# Mutating a nanobody against a 2Fe-2S domain protein

A glutamate projects from an acidic helix of the target, a 2Fe-2S iron-sulfur cluster binding domain-containing protein from Bacteroidota, and meets CDR1 and CDR2 of the starting nanobody. Beside it, CDR3 runs along a target strand. All structures and binding effects described here are computed predictions, and however plausible, none has been measured.

Target: MKSEEVVKDAVVTIIIDDDEFEYVHHDIKENIVDAAQEEDIDAPFSCMSGVCSSCRAKLLEGKVVMDQTHSLTEEEIEEGFILTCQARPAAKKIVISFDEL

Starting nanobody: QVQLVESGGGVVQPGRSLRLSCAASGSTFPLSHEGWYRQAPGKQRELVASINIRYGTTNYADSVKGRFTISRDNSKNTMYLQMNSLKPEDTAVYYCYAVYVDRDDDGNVEIAHYWGQGTQVTVSS

Folding the sequences together gives this model.
Amino acid sequence: MKSEEVVKDAVVTIIIDDDEFEYVHHDIKENIVDAAQEEDIDAPFSCMSGVCSSCRAKLLEGKVVMDQTHSLTEEEIEEGFILTCQARPAAKKIVISFDEL
Amino acid sequence: QVQLVESGGGVVQPGRSLRLSCAASGSTFPLSHEGWYRQAPGKQRELVASINIRYGTTNYADSVKGRFTISRDNSKNTMYLQMNSLKPEDTAVYYCYAVYVDRDDDGNVEIAHYWGQGTQVTVSS
Repeated sequence: MKSEEVVKDAVVTIIIDDDEFEYVHHDIKENIVDAAQEEDIDAPFSCMSGVCSSCRAKLLEGKVVMDQTHSLTEEEIEEGFILTCQARPAAKKIVISFDEL
Repeated sequence: QVQLVESGGGVVQPGRSLRLSCAASGSTFPLSHEGWYRQAPGKQRELVASINIRYGTTNYADSVKGRFTISRDNSKNTMYLQMNSLKPEDTAVYYCYAVYVDRDDDGNVEIAHYWGQGTQVTVSS
């Protein structure tokens, strides 16, 4: 499953305040929020343990894998919400939005 | 890999009805959530209706409440949108979407989001 779960060099689009930002996610060990910040994308402060919801976003395209989901309810997960501080790309193209609910 | 195929779009006069279908195929994971978005020219894509597959709970945009009904046939892996009393402002490309969630024994969560290619609905005199 590891070759299908985490994908090297995914193209990630992040929607913040109706603006779109795109970067290439090179490091498979890095979460989305930290990788975006390294590309000077102004993403929310990362919560390293997943116990806060400041990195919460909605997955609109693609696939991710998360290690911790403690601050999301089951209903939120089923609807497609993710914790970007715990998430790593698992598809070639990813779209996420911080503007949803 | 999942494929979503919409059907049932077309051109109709105001006040008429259409029924959209969204069939899912190629799935290796159970769907957790499905729905419809629509996008009119020059506008942002907006949620129209959604259904949680496990609980059967539905949600509708205010602009379509009372006129549109979402439903699902789990045996056919197909979702429907019944659109009654259509208005010119309902003119848009309608996209179905689906969310899959997979959990492993180690507590890792995999989430995927898929879109259909869209079907045109045009309501005009």

Numbering is sequential along each chain, rather than by an antibody scheme. The glutamate is target E78, and residues not marked as the target's belong to the binder. Each candidate is built from, and compared with, the best design so far, called the reference.

## R54G

R54 in CDR2 forms a salt bridge with target E78. Glycine here makes a far poorer predicted binder. G54 has no steady contact, and the cost may reflect both the missing side chain and a more flexible loop.

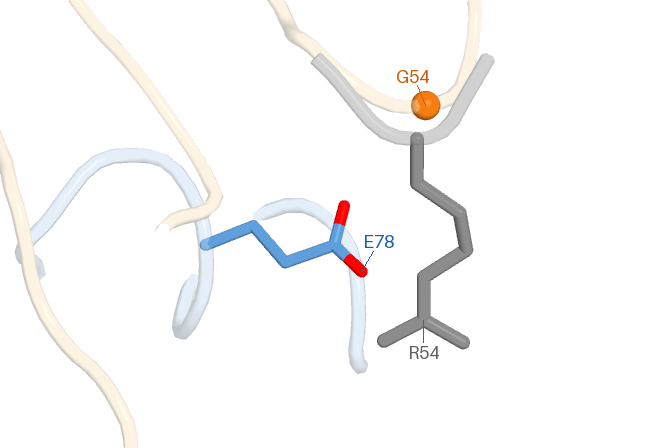
R54G beside target E78, with the old side chain gray, the new one orange and target residues blue. Throughout, dashed lines are the polar contacts of just the one model drawn; the text goes by what most predictions agree on, which may be fewer bonds.

## S32G + R54E + Y55D

S32 in CDR1 hydrogen-bonds to the backbone of target E78, R54 pairs with its charge, and Y55 grazes target E75 and E78. This candidate is a poorer predicted binder. G32 and D55 make little or no contact, and E54 sits near target E78. Repulsion probably contributes, although H33 gains a hydrogen bond to that residue's backbone.

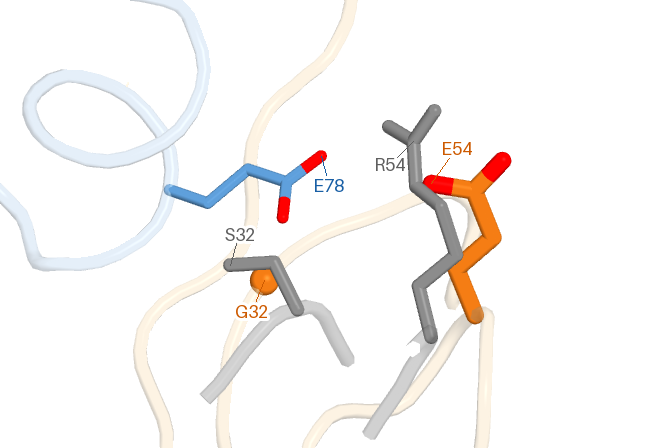
R54E and S32G around target E78.

## H33L + A112V

H33 in CDR1 rests against target E79, and A112 in CDR3 against target K63. Predicted binding is about the same, so the reference stays. Both replacements keep those partners, and new framework contacts from Y37 and Q44 bring no evident net benefit.

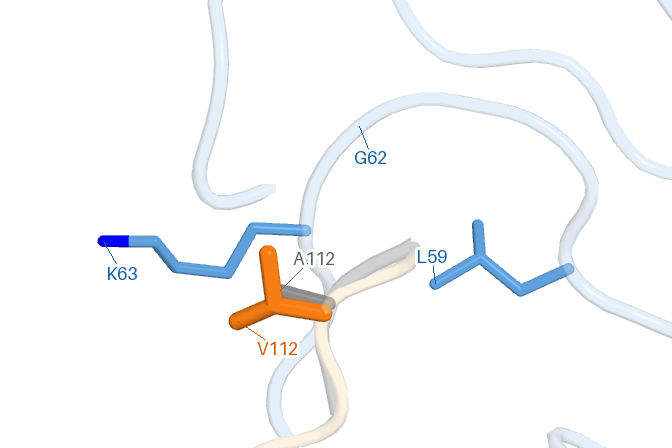
A112V with target L59, G62 and K63.

## S32N + V99A

S32 bonds to target E78, while V99 in CDR3 lies against target E79. The pair yields a far poorer predicted binder. It cannot be placed reliably on the target, so contacts cannot show which mutation is responsible.

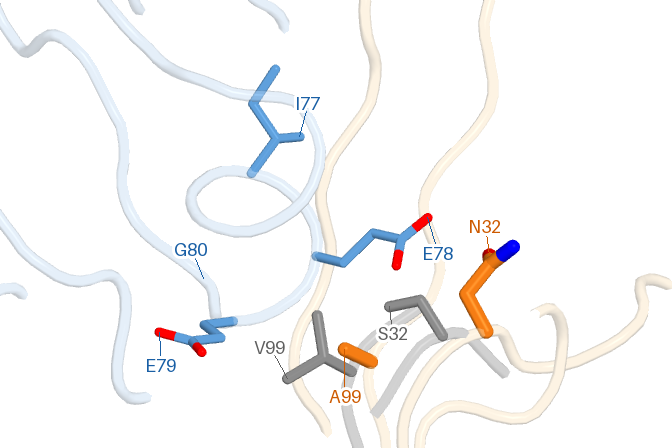
V99A and S32N near target I77, E78, E79 and G80.

## V109T + I111V

In CDR3, V109 touches target M66 and T69, and I111 touches target L59, M66 and I77. Their backbones hydrogen-bond to those of target M66 and V64, respectively. The candidate is a better predicted binder and becomes the reference.

Both backbone bonds persist. T109 stays against target T69, while V111 contacts target L59, G80 and I82. Valine may fit this hydrophobic patch more comfortably, and threonine may suit its polar neighbor, but neither effect is isolated.

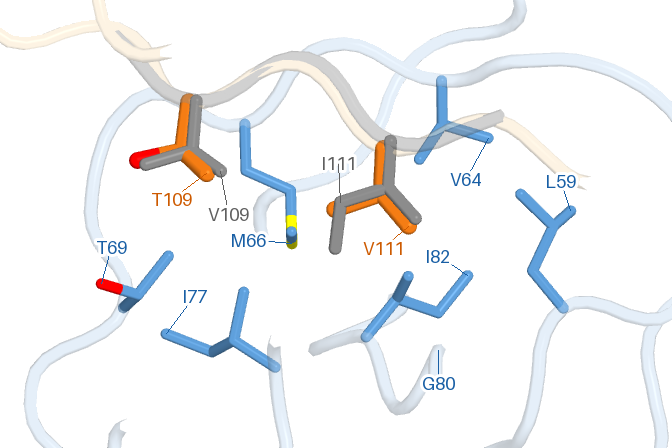
I111V and V109T among target L59, V64, M66, T69, I77, G80 and I82.

## S32H

S32 both touches target E78 and hydrogen-bonds to its backbone. Histidine leaves predicted binding essentially unchanged and is not kept. H32 retains the contact without the bond, suggesting that the bond is replaceable.

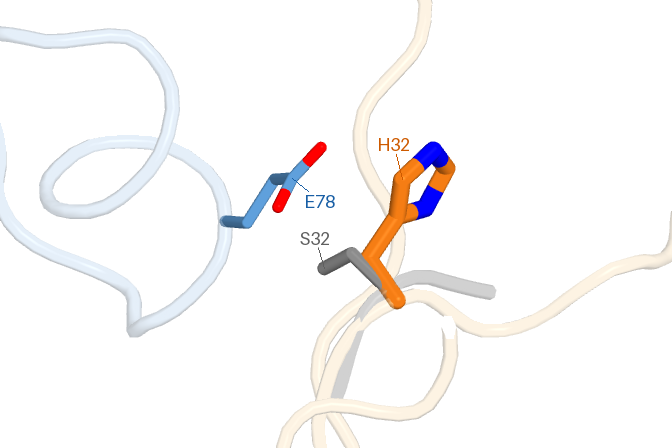
S32H beside target E78.

## T109W + V111S

T109 and V111 pair with the target strand, their side chains meeting target T69 and the hydrophobic patch. A far poorer predicted binder results. The nanobody shifts and both backbone bonds disappear, with W109 against target M66, T69 and I77 and S111 scarcely in contact. Added bulk, lost hydrophobic surface or both probably dislodge the loop.

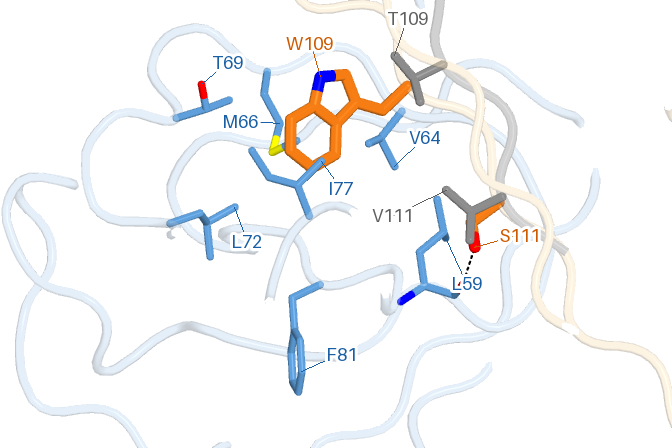
T109W and V111S near target L59, V64, M66, T69 and I77, with the old binder laid onto the new pose.

## Y55D + A112G

Y55 lightly brushes target E75 and E78, and A112 leans on target K63. Together the mutations give a poorer predicted binder. D55 has no steady partner, G112 makes only faint contacts, and H33 leaves target E79. Negative charge near the acidic helix or a looser CDR3 backbone could account for this.

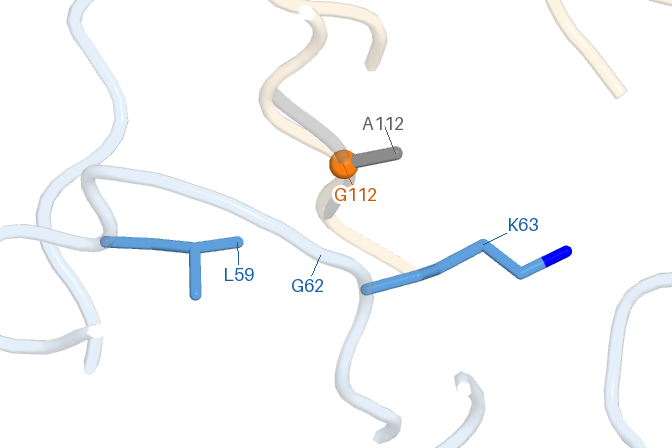
A112G with target L59, G62 and K63.

## R54F + N108L + Y114K

R54 pairs with target E78, while in CDR3, N108 skims target V65, M66 and D67, and Y114 skims target K63. The candidate is a comparable predicted binder, and the reference stands.

F54 and K114 lack steady contacts, but L108 settles against target K2, S3, V65 and D67, and D102 and D104 engage target K2. These gains may offset the lost salt bridge.

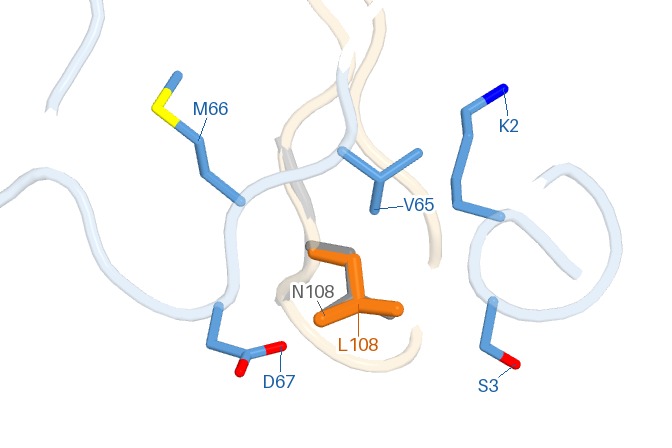
N108L among target K2, S3, V65, M66 and D67.

## Y55D + N108D + V111A

Y55 and N108 make only glancing contacts, whereas V111 sits against target L59, G80 and I82. This combination is a far poorer predicted binder, with no dependable pose. Less cover for the hydrophobic patch and two extra negative charges facing an acidic target are both plausible causes.

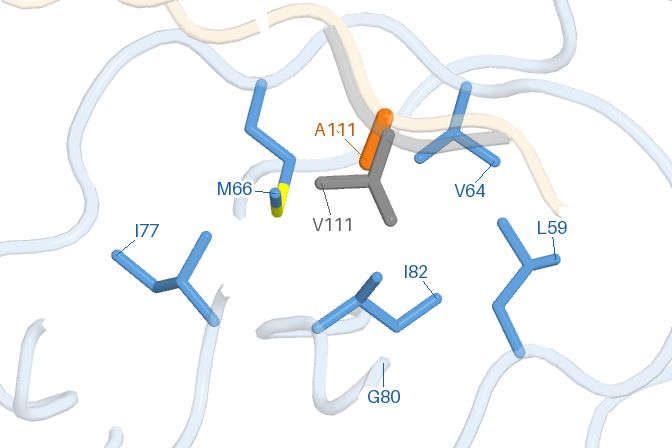
V111A with target L59, V64, M66, I77, G80 and I82.

## R54D + T109G + E110R

R54 and E110 form salt bridges with target E78 and K63, respectively, and T109 pairs with the backbone of target M66. Mutating all three produces a far poorer predicted binder, whose placement is uncertain. The charge reversals could turn both bridges into repulsions, and glycine may weaken the strand pairing.

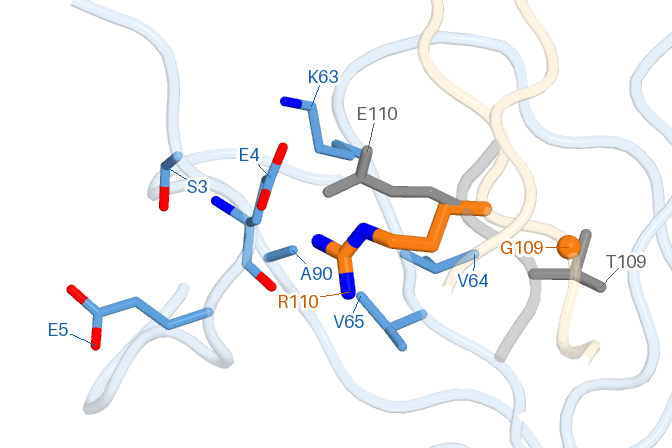
E110R and T109G near target E4, E5, K63 and V65, with the variant laid onto the earlier design's pose.

## V99H + R103K + T109Y

V99 touches target E79 and G80, R103 in CDR3 forms a salt bridge with target E74, and T109 meets target T69. The result is a far poorer predicted binder. H99 and Y109 both reach target I77, but K103 has no steady contact and N52 loses its hydrogen bond to target E78. Although R54 picks up target E74, the two larger rings may disturb the overall fit.

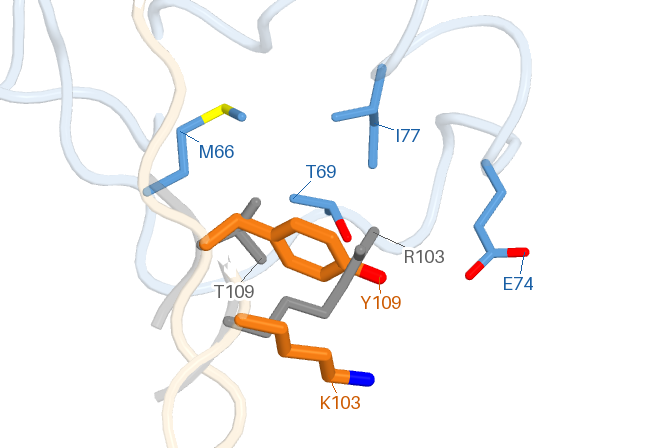
T109Y and R103K with target M66, T69, E74 and I77.

## V99T

V99, lying against target E79 and G80, now changes alone. Threonine makes a far poorer predicted binder despite its similar shape. T99 touches target E78 instead, and H113 loses a hydrogen bond to the backbone of target L60. A hydroxyl may be poorly accommodated here, though the contacts do not fully explain so large a drop.

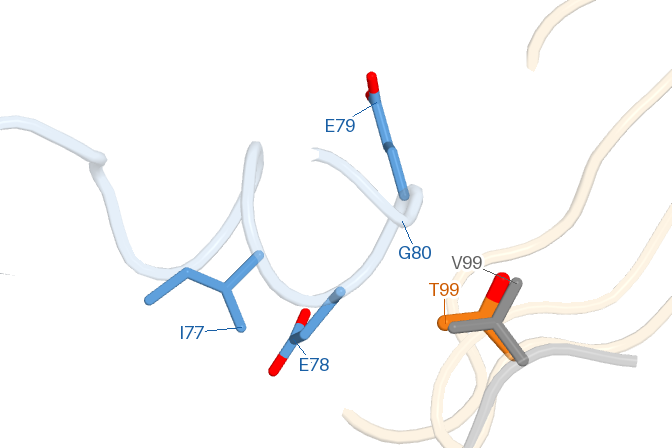
V99T beside target I77, E78, E79 and G80.

## S32I

Isoleucine replaces the serine that bonds to the backbone of target E78. The candidate is a poorer predicted binder. I32 still touches that glutamate, without the bond, and V111 loses target G80. Since histidine gives up the same bond harmlessly, isoleucine's branched shape is the likelier problem.

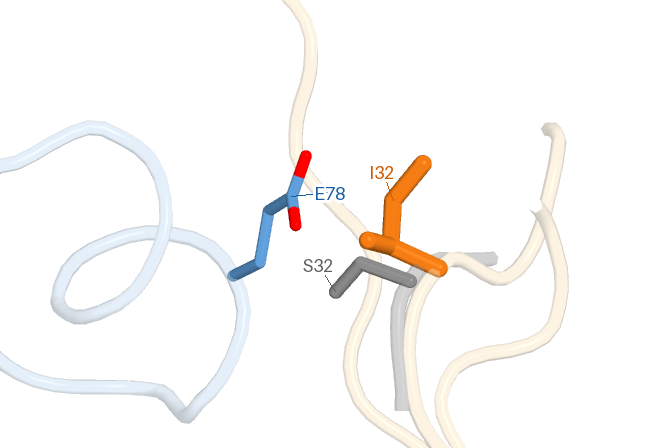
S32I beside target E78.

## N52F

N52 in CDR2 hydrogen-bonds to target E78. With phenylalanine, the nanobody is a better predicted binder and takes over as the reference.

F52 lies against target E78 and E79, and H33 gains a hydrogen bond to the backbone of target E78. T109 and E110 add contacts with target M66 and V65, while V99 loses its own. The ring probably helps by covering the nonpolar stems of the glutamates, a surface that even charged residues offer.

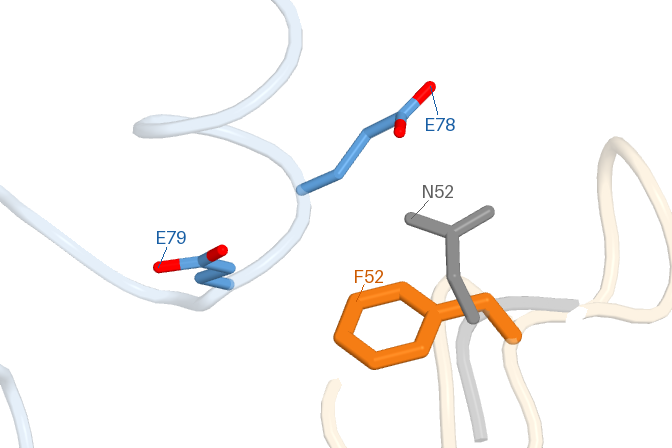
N52F with target E78 and E79.

## H33A + R103H + A112Q

H33 contacts target E78 and E79, R103 pairs with target E74, and A112 touches target K63. These mutations leave a far poorer predicted binder that has no reliable pose. Losing two holds on the helix is a reasonable explanation, though glutamine may also contribute.

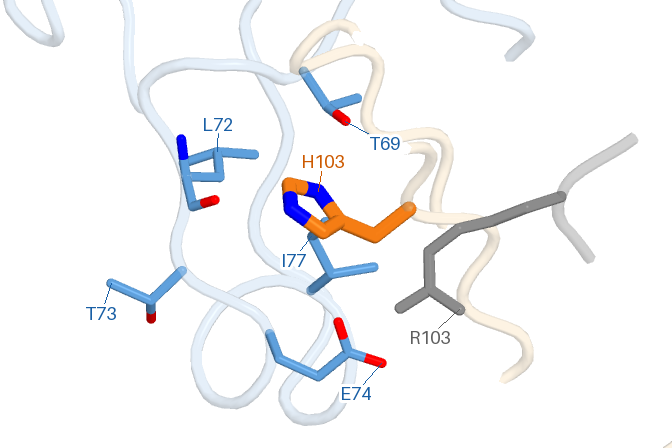
R103H near target T69, E74 and I77, with the variant laid onto the earlier design's pose.

## F29Y + S32A + E110L

F29 in CDR1 touches target K63, and S32 bonds to target E78. E110 forms a salt bridge with target K63 and touches target V65. The candidate is a better predicted binder, and all three mutations are kept.

Y29 hydrogen-bonds to target E5 and K63, and A32 stays against target E78. L110 lies against target K2, K63 and V65, while D102 gains a salt bridge with target K2 and D104 bonds to its backbone. The new hydroxyl and the removal of a charge near the target's N-terminal glutamates may outweigh the lost bonds, but the individual contributions are unresolved.

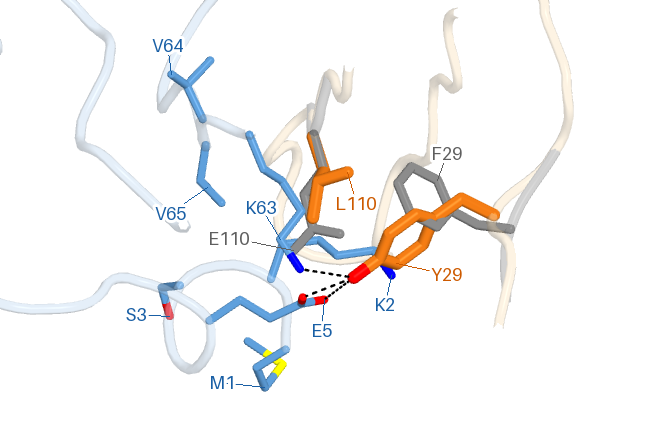
E110L and F29Y among target K2, E5, K63 and V65.

## F29Y + S32A + N52F + V109T + E110L + I111V

The best design overall carries these six mutations. It is a far better predicted binder than the starting nanobody, and its interface is modelled with confidence.

Final nanobody: QVQLVESGGGVVQPGRSLRLSCAASGSTYPLAHEGWYRQAPGKQRELVASIFIRYGTTNYADSVKGRFTISRDNSKNTMYLQMNSLKPEDTAVYYCYAVYVDRDDDGNTLVAHYWGQGTQVTVSS

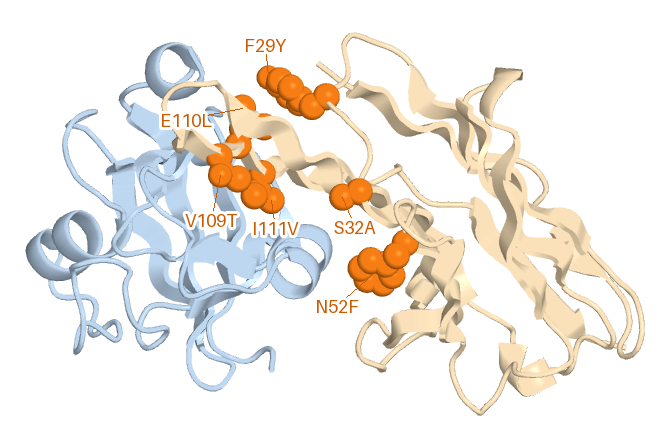
The final complex, with the target pale blue, the binder pale orange and the side chains that differ from the start as orange spheres.

## What the predictions favor

The predictions favor a CDR3 whose backbone at positions 109, 111 and 113 pairs with target M66, V64 and G62. Threonine at 109 and valine at 111 suit this arrangement together, with the valine covering target L59 and I82. Near target K63 and the N-terminus, the favored combination includes a hydrogen-bonding tyrosine at 29 and a nonpolar leucine at 110.

At the acidic helix, the preferred design has an aromatic ring at 52, histidine at 33, and arginines at 54 and 103 facing target E78 and E74. Position 32 accepts serine, histidine or, in combination, alanine, and position 99 is best left as valine.

Single mutations argue against glycine at 54, threonine at 99 and isoleucine at 32. With less certainty, combined mutations argue against acidic residues at 54 or 55, large rings at 109, glycine within the paired strand, and anything smaller than valine at 111.